Student: The target is a bacterial DUF1902 domain-containing protein: MRNVIQSRTTGAFLAPSFEDGQPEWVMLLCEAAIVEDLETCVQLIEDHTEPFHRPQVIDLDDLYKKQEPTHG

The starting antibody Fv is: VH: QVQLVQSGAEVKKPGASVKVSCKASGYTFLLSTIEWVRQAPRQGLEWMGEISPLTGYLRLNQKFKDRVTMTRDTSTSTVYMELSSLRSEDTAVYYCARNQNFLGMDYWGQGTLVTVSS VL: DIVMTQTPLSLSVTPGQPASISCRSSQSLVLGNGNTFLYWYLHKPGQPPQLLIYEASNRFSGVPDRFSGSGSGTDFTLKISRVEAEDVGVYYCMQDPQDSSTFGGGTKVEIK

In silico complex, binder last:
């Protein structure tokens, strides 16, 4: 499973910080943290997000299926 | 195959409650939000609210917030919507739908007709 | 709440002719990341509603390319380049919420 955490309020994604591990919100999907399991997603949401963001877990593999090439 | 199967039609009297089930299969239940939409006769679609199976959080249309409850049972991949204090204007087809990855309501249940009559 | 206003209320279209449906929101539907949370659904008789367009302009999987969505901010349009008999039904725009989801009033499309 490849998951990202997205703010329902701003559309930004939760990303790792290089310095000292404080996550930050970024606008580009390519910069987002990829999280492999739902338990870790829940922990990140509880530890590092404010209720303002109403975060949602997004399954990248399901997202890409919706946009599969039609002409290979 | 993604599938949402709803409970059968119901006939109720004014003042009663109705509880409609929606069983999901064919995808990871916890990654979606389940939306509830109804359509009364000769009316448009009306969004009622949603439940997150992951957190149990609800987001409800203010019109219904005092009369609607939604629950989930993660062991059976099922959500329930209960509407209380029924009125004749609550006669409608009630749909559940999956919303995953902000892509919209891509899979819908078959609908449940609830008829409220004296 | 965000009010969604659709026009026209109904269309009667000769087969093979284009159709255009307008949707206006009372507030901008664009998020901080640039995404637009505007959706189009078709409700055919005897079926559940079906998703046509997500995020204003993207066709959902399996939707024919004669359907296209456009617009931004508060003004959106669904176009059908050549209406076919299978396109009959009621079309709804919908905003996917920051606070509450709302549908437009619907546009009935029928064949002349």
């Amino acid at each position: 499973m490849r998951n990202v955490i997205q703010s329902r309020t701003t559309g930004a994604f939760l990303a790792p910080s290089f310095e000292d591990g404080q996550p930050e919100w970024v606008m580009l999907l390519c910069e987002a943290a990829i999280v492999e399991d739902l338990e870790t997603c829940v922990q990140l949401i509880e530890d590092h997000t404010e209720p303002f963001h109403r975060p949602q877990v997004i399954d990248l593999d399901d997202l890409y299926k919706k946009q599969e090439p039609t002409h290979g | 195959q993604v599938q949402l199967v709803q409970s059968g039609a119901e006939v109720k009297k004014p003042g009663a409650s109705v509880k409609v089930s929606c069983k999901a299969s064919g995808y990871t239940f916890l990654l979606s939000t389940i939306e509830w939409v109804r359509q009364a006769p000769r009316q448009g679609l009306e969004w009622m609210g949603e439940i997150s199976p992951l957190t149990g959080y609800l987001r409800l249309n203010q019109k219904f917030k005092d009369r609607v409850t939604m629950t989930r049972d993660t062991s059976t991949s099922t959500v329930y919507m209960e509407l209380s204090s029924l009125r004749s204007e609550d006669t409608a087809v009630y749909y559940c739908a999956r919303n995953q990855n902000f892509l919209g309501m891509d899979y819908w249940g078959q609908g449940t007709l609830v008829t409220v009559s004296s | 709440d965000i009010v969604m206003t659709q026009t026209p209320l109904s269309l009667s279209v000769t087969p093979g002719q284009p159709a255009s449906i307008s949707c206006r929101s009372s507030q901008s539907l664009v998020l901080g990341n640039g995404n637009t949370f505007l959706y189009w659904y078709l409700h055919k008789p005897g079926q559940p509603p079906q998703l046509l367009i997500y995020e204003a302009s993207n066709r959902f999987s399996g939707v024919p390319d004669r359907f296209s969505g456009s617009g931004s901010g508060t003004d959106f349009t669904l176009k059908i380049s050549r209406v076919e008999a299978e396109d009959v039904g009621v079309y709804y725009c919908m905003q996917d919420p920051q606070d509450s989801s709302t549908f437009g009033g619907g546009t009935k499309v029928e064949i002349k």

Tutor: Every structure and outcome here comes from prediction, and none from measurement.

Student: Numbering each chain sequentially, does heavy-chain N101R with light-chain Y54H give stronger binding than the starting design?

Tutor: No, predicted binding weakens. The first change is in CDR-H3 and the second in the framework. Neither design settles into a reliable pose, so there are no contacts to explain the drop. The starting design stays.

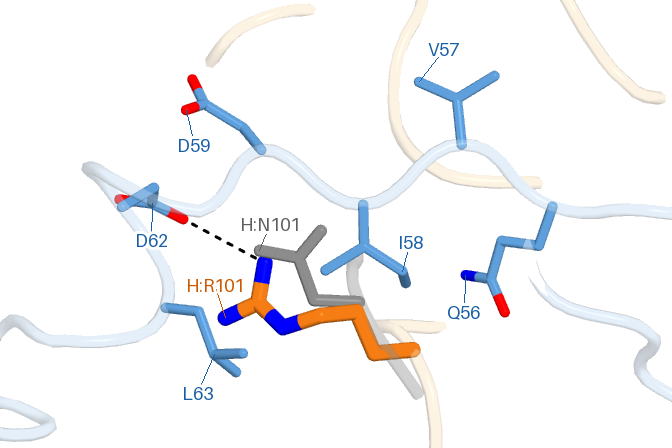
Heavy-chain N101R, with the old side chain gray, the new one orange, and target residues including I58, D59 and D62 blue. The close-ups each come from a single predicted structure, whose polar contacts are dashed; only those that persist from model to model count as bonds in the text.

Student: Do heavy-chain Q100Y, N101F and F102Q disrupt association with the target?

Tutor: No, predicted association is about the same. Rearranging the aromatic and polar side chains of CDR-H3 still leaves the binder's placement uncertain, and these changes are dropped.

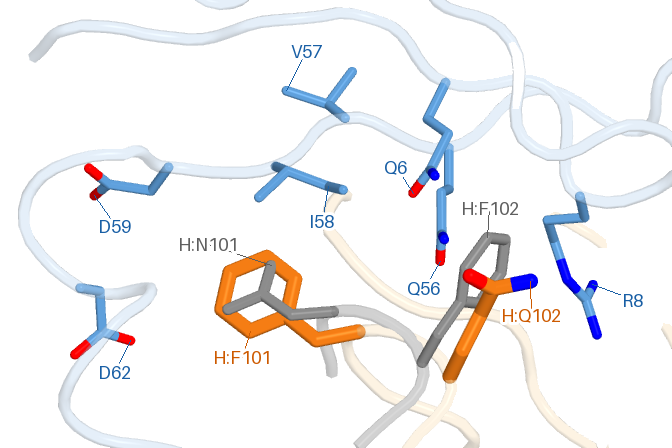
Heavy-chain N101F and F102Q with target Q6, R8, Q56 and I58.

Student: Does the heavy-chain T33Y candidate bind more tightly or more loosely than the starting design?

Tutor: Far more tightly, by prediction. A well-defined pose appears, with this CDR-H1 tyrosine lying against target R8, P55 and Q56 and hydrogen bonding to the backbone of target R54 and P55. A broad ring tipped with a hydroxyl probably offers reach and surface that threonine lacks. This becomes the best design so far.

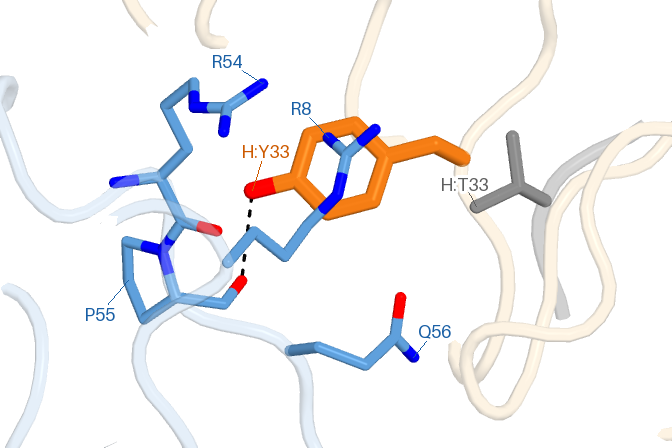
Heavy-chain T33Y with target R8, R54, P55 and Q56.

Student: Is heavy-chain E50S something I'd regret ordering?

Tutor: Probably; predicted binding gets far worse. The CDR-H2 glutamate forms a salt bridge with target R8. Serine is short and uncharged, and with it the pose becomes uncertain, suggesting that the charge pair anchors the binder. Glutamate stays.

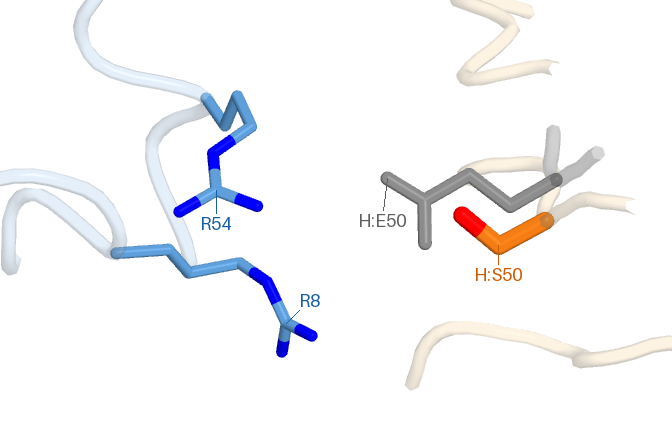
Heavy-chain E50S with target R8 and R54.

Student: After heavy-chain L54F with light-chain Y54F and D96N, how well does it bind?

Tutor: Much less well, in the prediction, so none is kept. The CDR-H2 phenylalanine retains leucine's contacts with target V42 and V57 and adds I45, while the light-chain phenylalanine only grazes target K66. In CDR-L3, asparagine gives up aspartate's salt bridge to target R54. That loss is a plausible cause, but the pose and its hydrogen bonds also shift, and no change is tested alone.

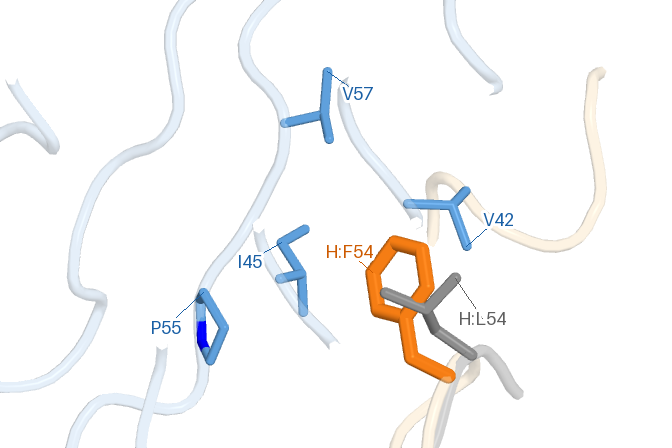
Heavy-chain L54F with target V42, I45 and V57, the old binder laid onto the new pose.

Student: Where does heavy-chain L31E belong: stronger binder, weaker binder or no change?

Tutor: Weaker binder, as modelled. This CDR-H1 leucine rests against target V57, and its backbone hydrogen bonds to target Q56. Glutamate loses both contacts and sits near target D59 and D62, where like charges probably repel. Leucine stays.

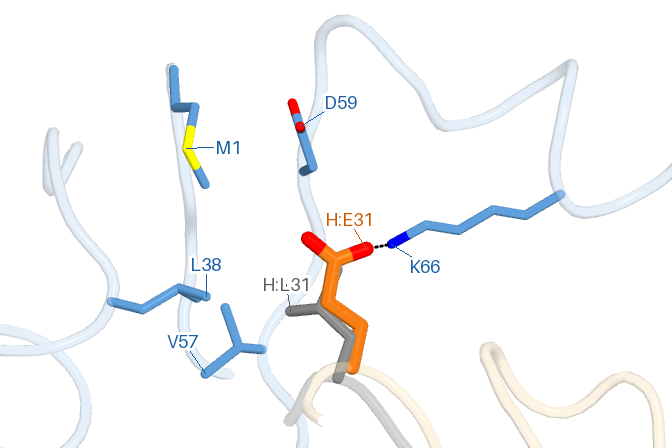
Heavy-chain L31E with target L38, V57 and D59.

Student: Does heavy-chain Y33L bring stronger binding than the best design so far?

Tutor: No, predicted binding weakens sharply, and no dependable pose remains. Leucine is hydrophobic, but has neither the flat ring nor the hydroxyl to bond with the backbone of target R54 and P55. Hydrophobicity alone seems insufficient, so tyrosine stays.

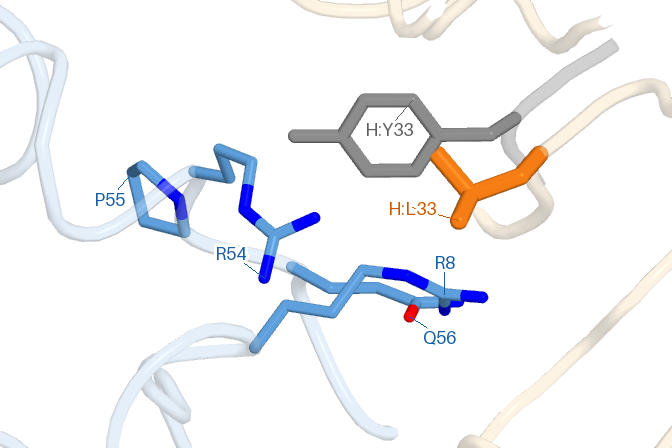
Heavy-chain Y33L with target R8, R54, P55 and Q56.

Student: Does heavy-chain S32W disrupt association?

Tutor: No, computed association is essentially unaffected. Serine and tryptophan alike only brush target Q56 from CDR-H1, so the extra bulk seems to find little to grip. Heavy-chain Q100 gains contact with target Q56 and I58 without evident benefit, and the change is set aside.

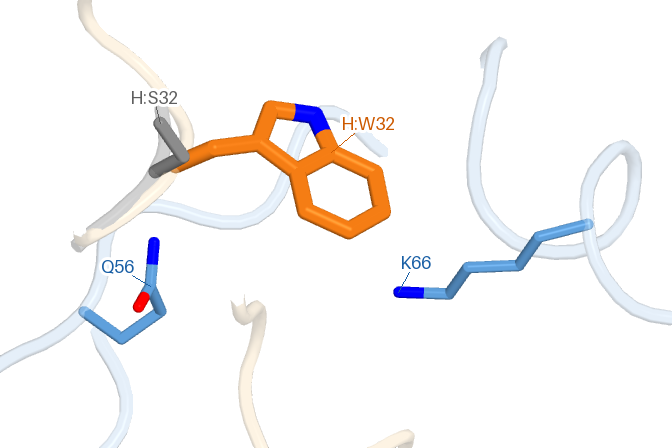
Heavy-chain S32W with target Q56 and K66.

Student: With heavy-chain Y33S, F102Q and L103E, is binding tighter or looser?

Tutor: Far looser, the prediction says, and the candidate is dropped. Beforehand, heavy-chain F102 lies against target Q6 and R8, while heavy-chain L103 has no lasting contact; afterwards the binder cannot be placed reliably. Given the leucine result, losing tyrosine is the likeliest cause, though it is not isolated here.

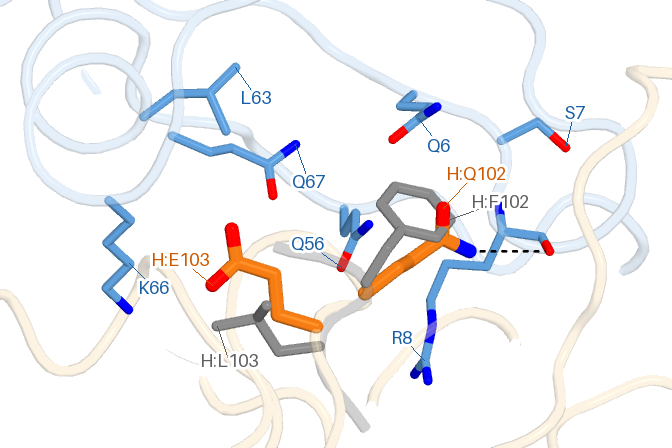
Heavy-chain F102Q and L103E with target Q6, R8, Q56 and K66.

Student: Would I regret ordering heavy-chain Y33S with light-chain Q98G?

Tutor: Probably; binding is expected to be far worse. The pose again becomes uncertain. Besides the tyrosine, this removes the CDR-L3 glutamine side chain that meets target F52, so both losses may contribute. Neither change is kept.

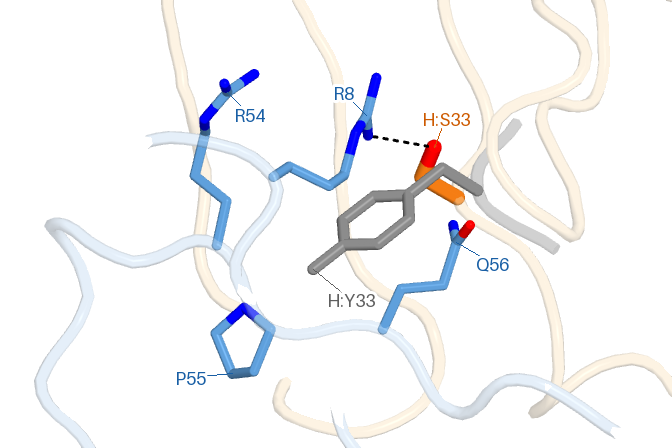
Heavy-chain Y33S with target R8, R54, P55 and Q56.

Student: How well does it bind after heavy-chain F102N?

Tutor: About as well as before, by prediction. Phenylalanine's packing against target Q6 and R8 dwindles to glancing contact. Light-chain F37 now meets target R8, perhaps compensating, while heavy-chain L31 loses its backbone hydrogen bond. The CDR-H3 ring looks dispensable, but the change is not adopted.

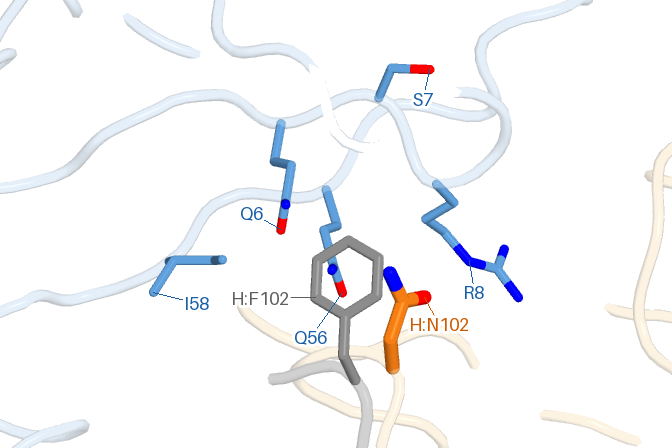
Heavy-chain F102N with target Q6, R8 and Q56.

Student: Sort light-chain G32H: stronger binder, weaker binder or no change.

Tutor: No change in predicted binding. Glycine in CDR-L1 skims target T10 and M27. Histidine settles against that methionine, and the backbone of light-chain D96 gains a hydrogen bond to target R54. These additions apparently count for little, so glycine stays.

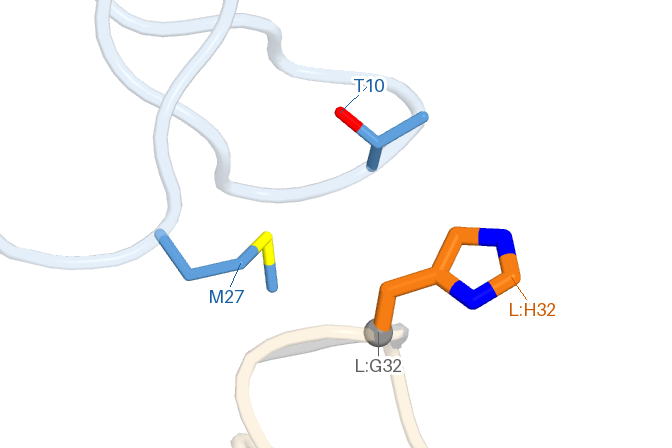
Light-chain G32H with target T10 and M27.

Student: Do heavy-chain S52Y, N99D and F102Q bring stronger binding?

Tutor: Yes, much stronger binding is predicted. Where the CDR-H2 serine has no stable contact, tyrosine reaches target Q56 and hydrogen bonds to the backbone of target V57. The glutamine lies against target R8 and bonds to its backbone. The aspartate makes no persistent contact, whereas asparagine grazes target R8 and Q56.

The pose shifts, costing some contacts, including a salt bridge from heavy-chain E35 to target R8. The new backbone bonds may outweigh those losses, though no single change can take the credit. All three enter the best design so far.

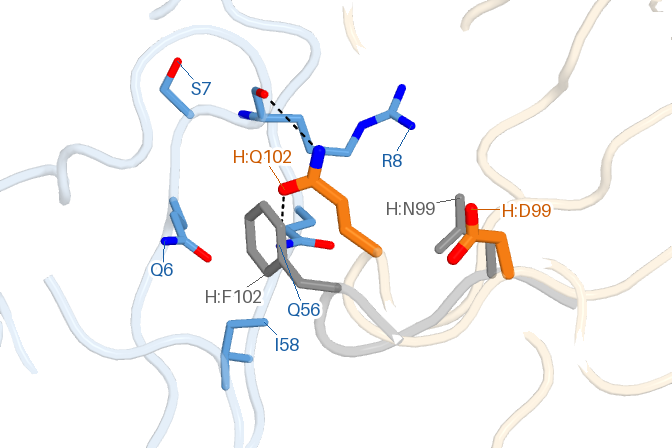
Heavy-chain F102Q and N99D with target Q6, R8 and Q56.

Student: Do heavy-chain L30V and Y33M disrupt association?

Tutor: Yes, modelled association weakens, so both are dropped. Valine, like leucine, only brushes target L38. Methionine still meets target R8 but loses tyrosine's backbone hydrogen bonds and its packing on target P55 and Q56, which probably explains the decline. A pose survives this time, perhaps supported by the recently added contacts.

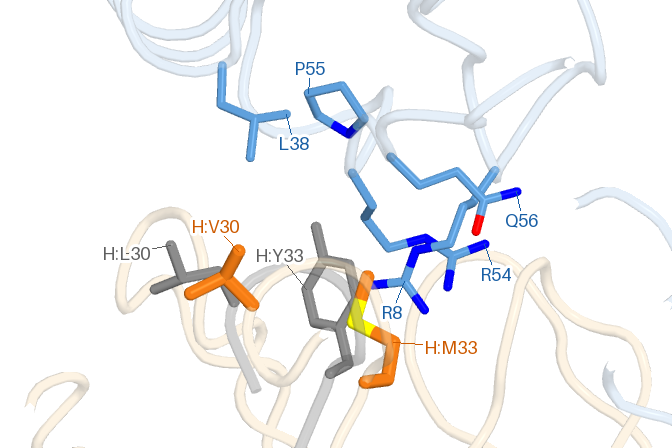
Heavy-chain Y33M and L30V with target R8, L38, P55 and Q56.

Student: Does the light-chain G32F candidate bind more tightly or more loosely?

Tutor: Neither; it is predicted to bind about as well. Glycine has no consistent contact in this pose, while phenylalanine reaches target T10 and F52. As with histidine, covering more surface from here seems to bring little, and glycine remains.

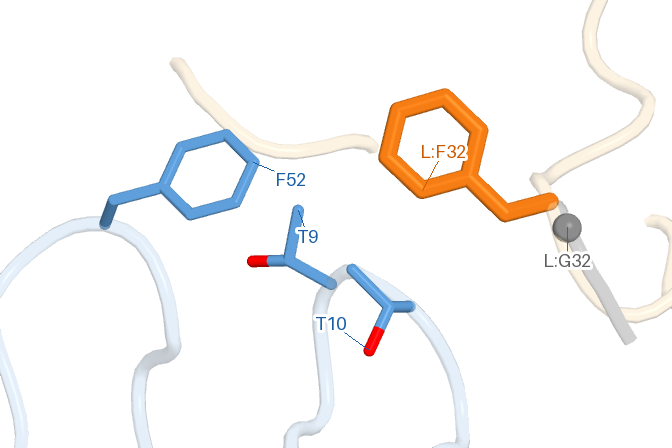
Light-chain G32F with target T9, T10 and F52.

Student: Would I regret ordering light-chain Y54G with P97L?

Tutor: Not really; expected binding is about the same. Neither residue at the framework position engages the target steadily. In CDR-L3, leucine loses proline's packing against target R54 but keeps the backbone hydrogen bond to it. Heavy-chain D99 and light-chain D96 gain salt bridges to target R8, with no net advantage. The pair is not carried forward.

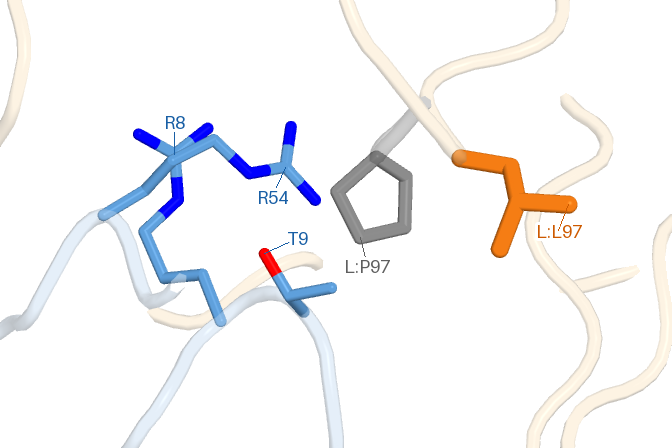
Light-chain P97L with target R8, T9 and R54.

Student: After heavy-chain N101F and L103E, how well does it bind?

Tutor: Better than before, by prediction, and both are kept. Asparagine contacts target I58, whereas phenylalanine, in a shifted pose, lies against target Q6, R8 and G11. The glutamate, like the leucine it replaces, has no regular partner.

Heavy-chain Q102 lets go of target R8, but heavy-chain D99 forms a salt bridge with it. Heavy-chain L31 regains its backbone bond to target Q56, and light-chain F37 meets target T9. The ring and the charge pair plausibly help, though neither change is isolated. Each also appears in an earlier discarded candidate, so context probably matters.

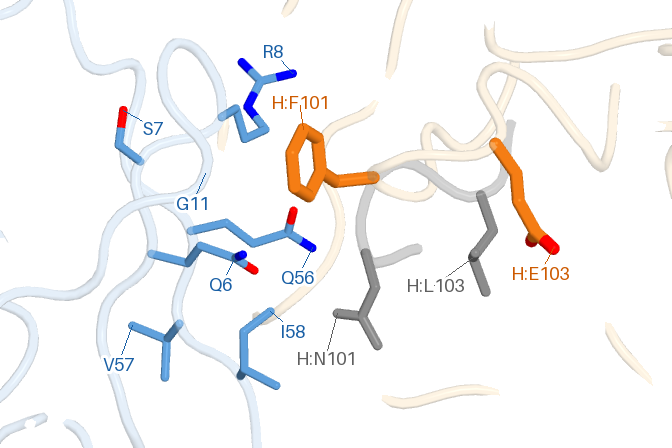
Heavy-chain N101F and L103E with target Q6, R8, G11 and I58.

Student: Which design is best overall?

Tutor: The one with heavy-chain T33Y, S52Y, N99D, N101F, F102Q and L103E. It has a confidently modelled interface and far better predicted binding than the start: VH: QVQLVQSGAEVKKPGASVKVSCKASGYTFLLSYIEWVRQAPRQGLEWMGEIYPLTGYLRLNQKFKDRVTMTRDTSTSTVYMELSSLRSEDTAVYYCARDQFQEGMDYWGQGTLVTVSS VL: DIVMTQTPLSLSVTPGQPASISCRSSQSLVLGNGNTFLYWYLHKPGQPPQLLIYEASNRFSGVPDRFSGSGSGTDFTLKISRVEAEDVGVYYCMQDPQDSSTFGGGTKVEIK

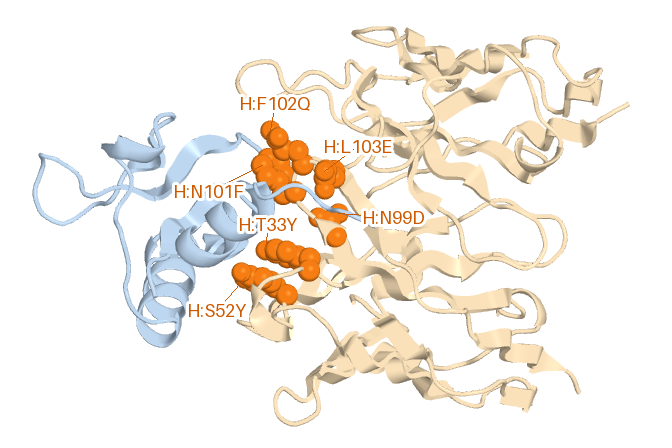
The whole final complex, target pale blue and binder pale orange, with side chains that differ from the start as orange spheres.

Student: What does this target want from a binder?

Tutor: The predictions favor tyrosines that both pack and hydrogen bond along the target backbone from R54 to V57. The evidence is clearest for heavy-chain Y33; heavy-chain Y52 is supported only as part of a combination.

They also favor acidic partners for the target's loop arginines: heavy-chain E50 above all, and possibly heavy-chain D99, for R8, and probably light-chain D96 for R54. An aromatic ring at heavy-chain 101 fits beside target R8, while heavy-chain L31 and L54 supply nonpolar cover for the patch of target L38, V42 and V57.

They argue against replacing heavy-chain Y33, removing the charge of heavy-chain E50, or putting an acid at heavy-chain 31, near target D59 and D62. Extra bulk at position 32 of either chain is tolerated but brings no predicted gain.